Client: My target is a Rap1a/Tai family immunity protein from Rhizobium: MKWLGLLVLTSLFPATACAFTGAELIQADKSFATGYVFGVVEYQTGVLDNDDPDFMKVRNCVINARMTAGTFYDVSVQYFRTHPKALTEPAFGGIIKAMKDMCQ

My starting design is a 76-residue minibinder: MKKFEEEVKGMSPEEIRKFFKENLDEIKEEIRKELEKKKGKKKVSKLEVAEALVHILGFLLLGGKNIEEAIEEFLA

Predicted starting complex, target first:
């Protein structure tokens, strides 16, 4: 009960305290951040089995782009720089938004 | 977690992706247990598990040698 109340309170405010943020990603060691970005992309495009047509479009675009992990990092950083609200949100979601933006 | 390390040794990137796809729920549960152990039994959110998972996956695909090393880097 007490622990649920605390979690609910943090969920009612911006989710800046519960997850690795976009700001933390762009400030992190580049080698660590590059691996993280690549893991997000590979998870979403190669591991998850998702039949959503909008997601399938992004998946095919990312696969066909034949980008290196470093390029995925650069695209993600550029997205965060042009969308400052993403800096306060979980980095995982921001990276996916960057891929969607790239593939529109 | 040591079980997954031994199974992923020598796997190609394609094999690693397939292993994660086929064993996703089990891998998530093992990551959750390891994070709880290393963080002193704090409740670990599903998002934290996902963040560790994607870091481990990226680490392995970029030529990393073992999962325990990836978890320690993630927590550092």
């Amino acid at each position: 009960m007490k622990w649920l109340g605390l979690l609910v309170l943090t969920s009612l405010f911006p989710a800046t305290a519960c997850a690795f943020t976009g700001a933390e990603l762009i400030q992190a060691d580049k080698s660590f951040a590059t691996g993280y970005v690549f893991g997000v992309v590979e998870y979403q495009t190669g591991v998850l089995d998702n039949d959503d047509p909008d997601f399938m479009k992004v998946r095919n675009c990312v696969i066909n782009a034949r980008m290196t992990a470093g390029t995925f990092y650069d695209v993600s950083v550029q997205y965060f720089r042009t969308h400052p609200k993403a800096l306060t949100e979980p980095a995982f979601g921001g990276i996916i938004k960057a891929m969607k933006d790239m593939c529109q | 977690m040591k079980k997954f390390e031994e199974e992923v040794k020598g796997m190609s990137p394609e094999e690693i992706r397939k292993f994660f796809k086929e064993n996703l729920d089990e891998i998530k549960e093992e990551i959750r247990k390891e994070l709880e152990k290393k963080k002193g039994k704090k409740k670990v959110s599903k998002l934290e598990v996902a963040e560790a998972l994607v870091h481990i996956l990226g680490f392995l695909l970029l030529g990393g040698k073992n999962i325990e090393e990836a978890i320690e880097e993630f927590l550092a």

What does the site look like?

Consultant: It is largely helical and hydrophobic. Binder helix 3 lies across target Phe32, Tyr36, Phe38, Gly39 and Tyr43, and reaches the target loop containing Ala19 and Phe20. Helix 2 meets target Glu42, Val47 and Asp49, while helix 4 touches target Phe32. All structures and binding effects here are computed, and none has been tested experimentally.

Client: With the starting design as the reference, how do Leu57 to Phe and Glu73 to Ile fare?

Consultant: This mutant ranks better and becomes the reference. On helix 3, Phe57 keeps leucine's contacts with target Glu42 and Tyr43 and adds Gly39 and Val47, although binder Phe20 and Lys21 lose that valine. On helix 4, Ile73 meets target Phe32 as glutamate did, and a nonpolar side chain may suit that ring better. Either replacement could be responsible.

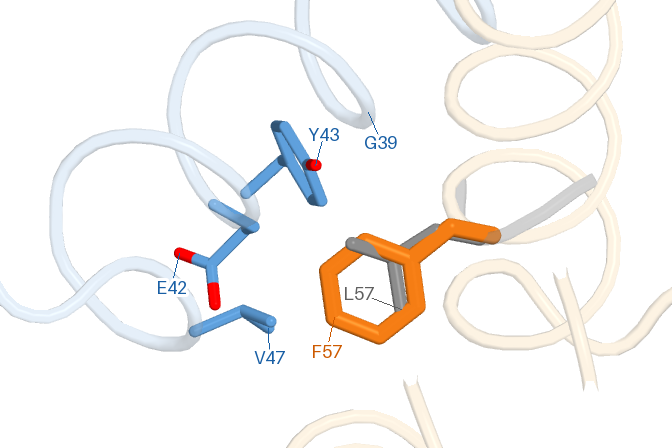
Leu57 to Phe beside target Gly39, Glu42, Tyr43 and Val47, with the old side chain gray, the new one orange and target residues blue. These views use one predicted model apiece and draw its polar contacts as dashes; the text follows the consensus of the predictions, so the two can differ.

Client: What about Lys39 to Leu with Ile73 to Phe?

Consultant: It scores far below the reference. Binder position 39, on helix 2, has no lasting target contact either way. Phe73 still meets target Phe32, but binder Glu51 loses its hydrogen bond to the backbone of target Phe20. The bulkier ring may shift the binder, though position 39 could also matter.

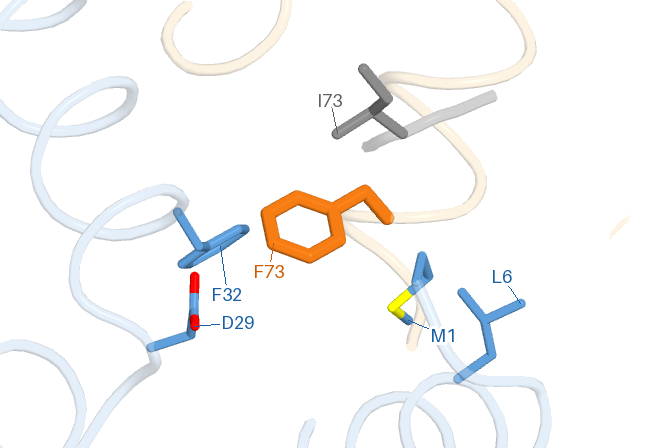
Ile73 to Phe with target Met1, Leu6, Asp29 and Phe32.

Client: And Lys21 to Tyr with Lys41 to Ser?

Consultant: Predicted affinity is much lower. Lys21, on helix 2, forms a salt bridge with target Asp49 in the reference, whereas Lys41 sits in a binder loop without a stable target contact. Tyrosine cannot supply that positive charge, which is a plausible cause, but the mutant cannot be placed reliably on the target.

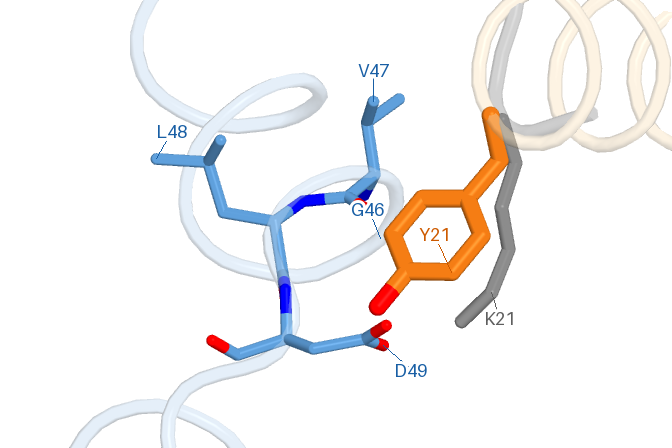
Lys21 to Tyr, laid onto the earlier design's pose, near target Gly46, Val47, Leu48 and Asp49.

Client: What happens with Val54 to Ile and Gly58 to His?

Consultant: The pair ranks far worse, and its binding arrangement is uncertain. Both positions are on helix 3. Val54 nestles among target Tyr36, Gly39, Val40, Tyr43 and Phe92, while Gly58 grazes target Gly35, Phe38 and Gly39. Glycines let helices approach closely, so added bulk at either position could force them apart.

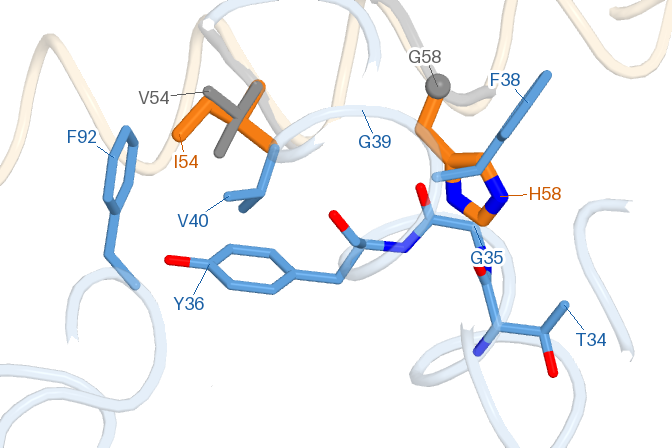
Val54 to Ile and Gly58 to His, laid onto the earlier design's pose, with target Gly35, Tyr36, Phe38, Gly39, Val40 and Phe92.

Client: How about Lys21 to His with Val54 to Leu?

Consultant: That is predicted to weaken binding greatly, and no dependable complex emerges. Histidine is mostly neutral, making it a poor substitute in the salt bridge to target Asp49. Leucine is longer than valine and branches differently, so it may fit badly between target Tyr36 and Tyr43.

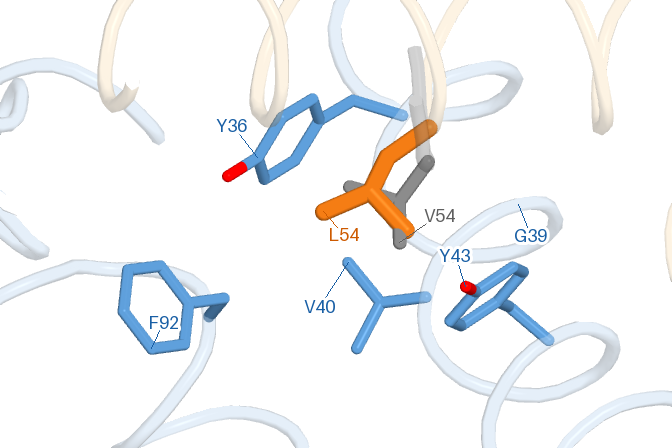
Val54 to Leu among target Tyr36, Gly39, Val40, Tyr43 and Phe92.

Client: And Arg17 to Lys with Val54 to Ala?

Consultant: This mutant underperforms badly in silico, with a placement too doubtful to read contacts from. Arg17, on helix 2, forms a salt bridge with target Glu42 in the reference. Lysine keeps the charge but changes the reach and hydrogen-bonding geometry, while alanine probably underfills valine's hydrophobic pocket.

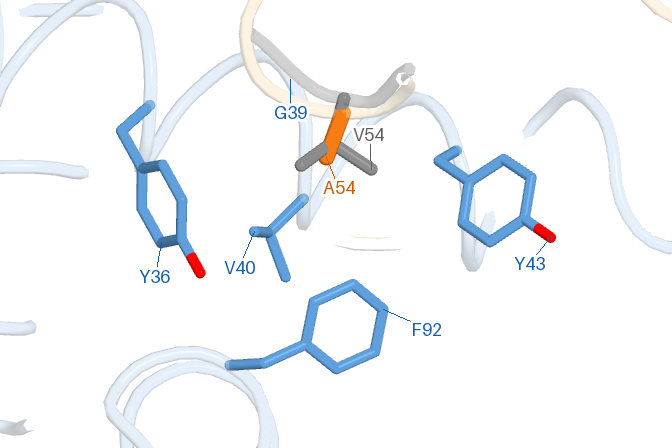
Val54 to Ala among target Tyr36, Gly39, Val40, Tyr43 and Phe92.

Client: What do Glu51 to Leu and Leu53 to Met do?

Consultant: Together they score far below the reference. On helix 3, Glu51 rests against target Phe20 and Tyr36 and hydrogen-bonds to the former's backbone, while Leu53 touches target Tyr43. A leucine side chain cannot make that bond, which may explain the drop. Without a trustworthy model of the complex, methionine's part is unclear.

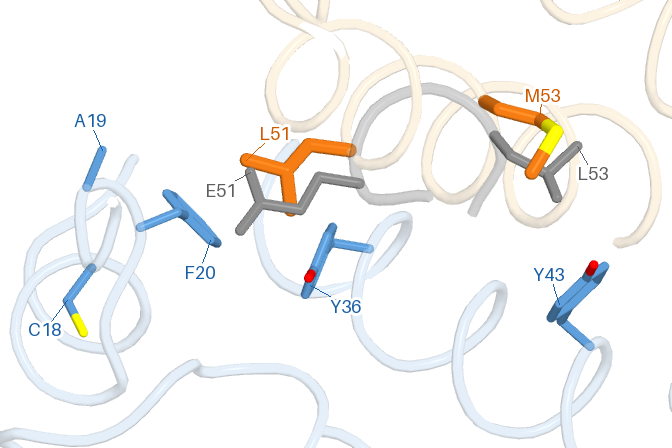
Glu51 to Leu and Leu53 to Met with target Ala19, Phe20, Tyr36 and Tyr43.

Client: How does Lys39 to Arg with Ile73 to Val compare?

Consultant: It ranks far worse. Arg39, like lysine, makes no persistent contact with the target, and Val73 touches target Phe32 as isoleucine does. The contacts do not explain this result.

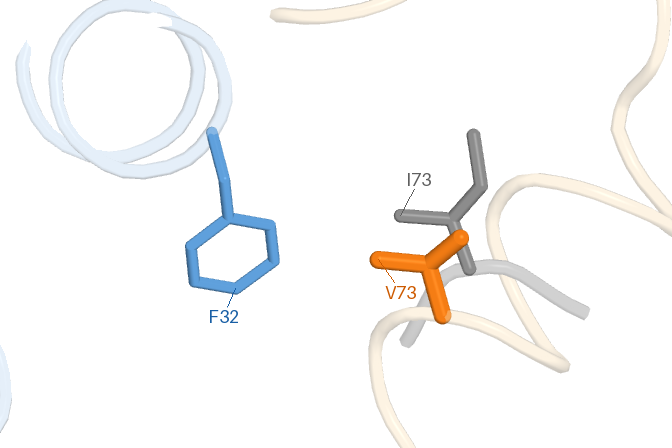
Ile73 to Val beside target Phe32.

Client: What about Arg17 to His and Glu51 to Val?

Consultant: Predicted affinity is far lower, and the binder's position is unresolved. Histidine is unlikely to preserve arginine's salt bridge to target Glu42, and valine's side chain cannot hydrogen-bond to the backbone of target Phe20. Either loss could account for it.

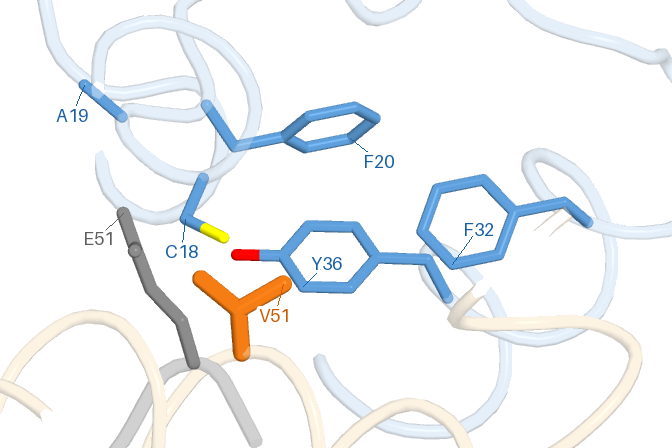
Glu51 to Val with target Ala19, Phe20, Phe32 and Tyr36.

Client: And Glu48 to Lys with Val54 to Ala?

Consultant: The mutant scores far below the reference, with no convincing bound arrangement. Glu48, on helix 3, has no regular partner on the target, although reversing its charge could act indirectly. Since Ala54 also fares poorly alongside a different replacement, an underfilled pocket is the simpler inference.

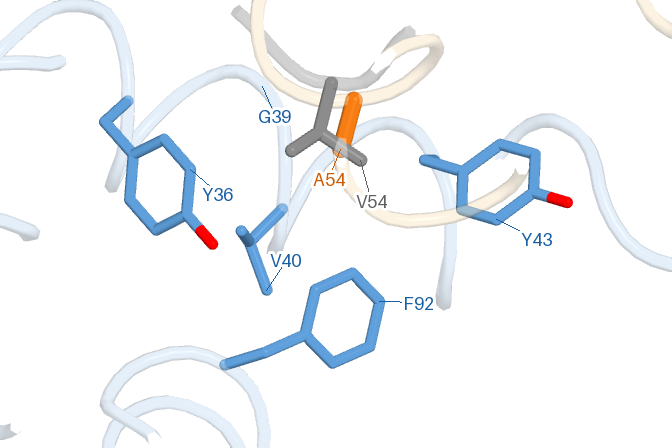
Val54 to Ala with target Tyr36, Gly39, Val40, Tyr43 and Phe92.

Client: What happens with Glu51 to Asp and His55 to Phe?

Consultant: The pair is predicted to strengthen binding, so both replacements join the reference. Asp51 keeps the hydrogen bond to the backbone of target Phe20 and adds one to target Tyr36. A turn along helix 3, His55 touches target Phe32, whereas Phe55 lies against Tyr36 as well. Binder Phe74 also gains contact with target Phe32. The shorter acid and more hydrophobic ring may both suit this aromatic patch, but their contributions cannot be separated.

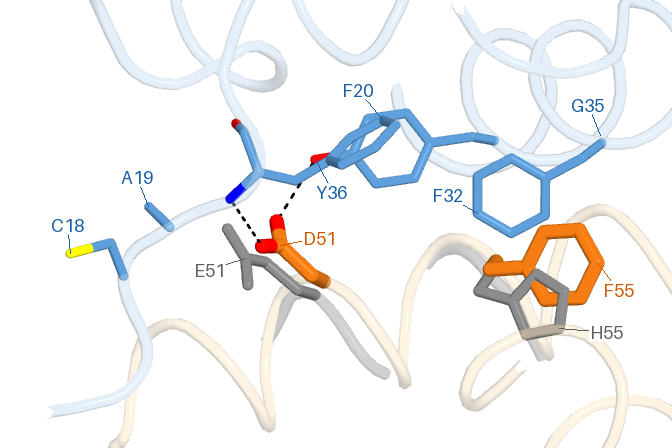
Glu51 to Asp and His55 to Phe with target Ala19, Phe20, Phe32, Gly35 and Tyr36.

Client: How about Phe55 to Gly with Phe57 to Tyr?

Consultant: In silico, it underperforms by a wide margin. Gly55 loses target Phe32 and only brushes Tyr36, and glycine may also loosen the helix. Tyr57 retains target Glu42, Tyr43 and Val47 but loses Gly39. Binder Asp51 picks up target Ala19, apparently too little compensation.

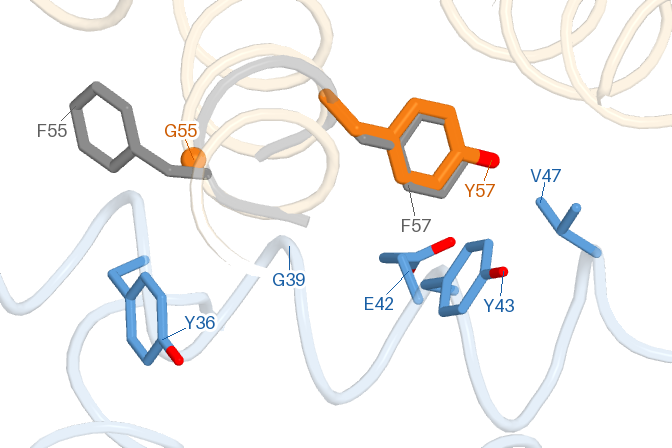
Phe55 to Gly and Phe57 to Tyr, with the old binder laid onto the new pose, beside target Tyr36, Gly39, Glu42, Tyr43 and Val47.

Client: And Phe55 to Ile with Leu62 to Ser?

Consultant: This one ranks far worse. Ile55 still reaches target Phe32 and Tyr36, but binder Phe74 loses target Phe32. Further along helix 3, Leu62 sits against target Phe38 and Ala69, whereas the small, polar serine only skims Phe38. Thinner hydrophobic coverage in either place is a likely reason.

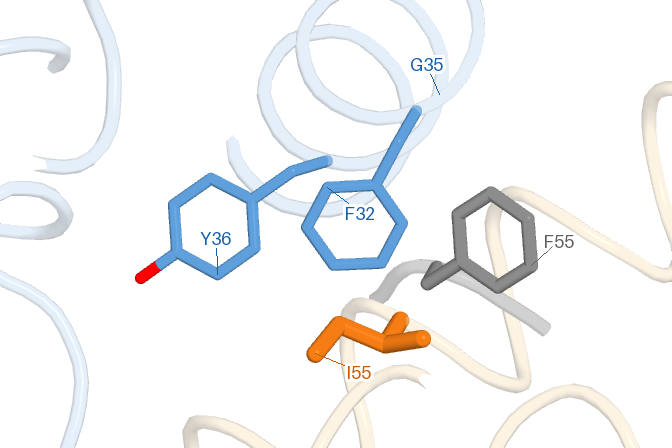
Phe55 to Ile beside target Phe32, Gly35 and Tyr36.

Client: What do Lys21 to Arg and Leu61 to Phe do?

Consultant: They are predicted to weaken binding sharply. Arg21 trades the salt bridge with target Asp49 for a hydrogen bond to the backbone of target Gly46 and contact with Val47. On helix 3, Phe61 meets target Phe38 and Glu42, as leucine does. Binder Arg17 and Phe20 gain target Gly46 and Val47 respectively, but binder Leu24 loses target Tyr43 and Val47, and binder Leu62 loses target Ala69. This suggests that the larger side chains reseat the binder less favorably.

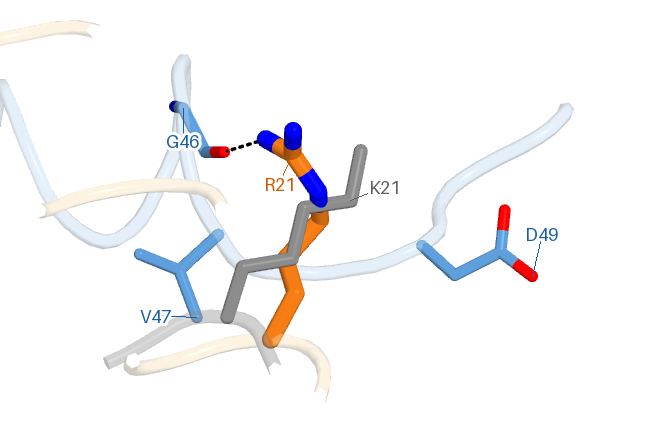
Lys21 to Arg near target Gly46, Val47 and Asp49.

Client: How does Phe57 to Leu with Leu61 to Met compare?

Consultant: It scores above the reference and takes its place. Position 57 returns to leucine, keeping target Glu42 and Tyr43 while giving up Gly39 and Val47. Met61 retains target Phe38 and Glu42, and binder Arg17 gains target Gly46. Flexible methionine may settle in more comfortably, though the contacts do not establish that, and neither replacement is tested alone.

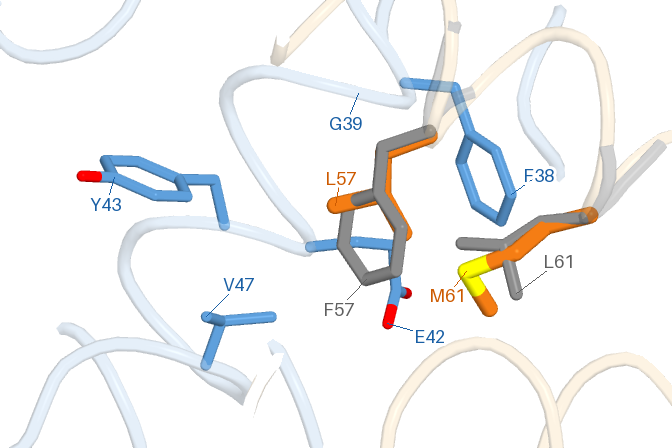
Phe57 to Leu and Leu61 to Met with target Phe38, Gly39, Glu42, Tyr43 and Val47.

Client: What about Asp51 to Leu and Met61 to Asn?

Consultant: Predicted affinity is much lower, with no reliable docking arrangement. Leucine cannot reproduce aspartate's hydrogen bonds to target Phe20 and Tyr36, and asparagine is shorter and more polar than the methionine lying against target Phe38. Both may contribute.

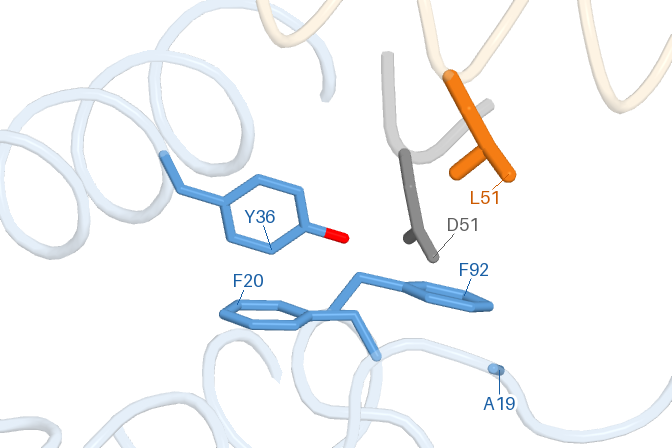
Asp51 to Leu with target Ala19, Phe20, Tyr36 and Phe92.

Client: Which design is best overall?

Consultant: The current reference, which ranks far better than the start and has a confidently predicted interface: MKKFEEEVKGMSPEEIRKFFKENLDEIKEEIRKELEKKKGKKKVSKLEVADALVFILGFLMLGGKNIEEAIEIFLA

It carries Glu51 to Asp, His55 to Phe, Leu61 to Met and Glu73 to Ile.

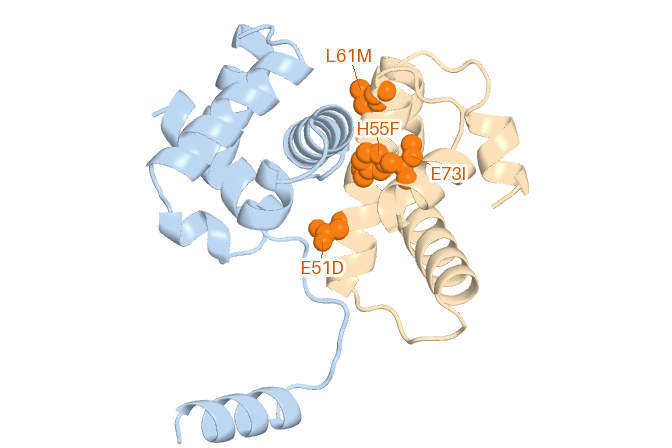
The whole final complex, with the target pale blue, the binder pale orange and side chains that differ from the start as orange spheres.

Client: So what does this target want from a binder?

Consultant: The predictions favor a closely fitted hydrophobic face on helix 3. Val54 fills the pocket between target Tyr36 and Tyr43, Phe55 covers target Phe32, Gly35 and Tyr36, and Gly58 appears to allow a close approach. Binder Leu24, Leu53 and Leu57 surround target Tyr43, while binder Met61 and Leu62 cover target Phe38. On helix 4, Phe74 meets target Phe32, and isoleucine is the favored neighbor at 73, although it is not among the final contacts.

Around that face, they favor specific polar partners: a short acid at 51 for target Tyr36 and the Phe20 backbone, arginine at 17 for target Glu42, and lysine at 21 for target Asp49.

They disfavor mutants that resize Val54, add bulk at 58, make 51 nonpolar, remove the ring at 55, put small polar residues at 61 or 62, or replace the salt-bridging residues. Because the replacements all come in pairs, each preference is an inference, best supported at 51 and 54, where the pattern recurs with different partners.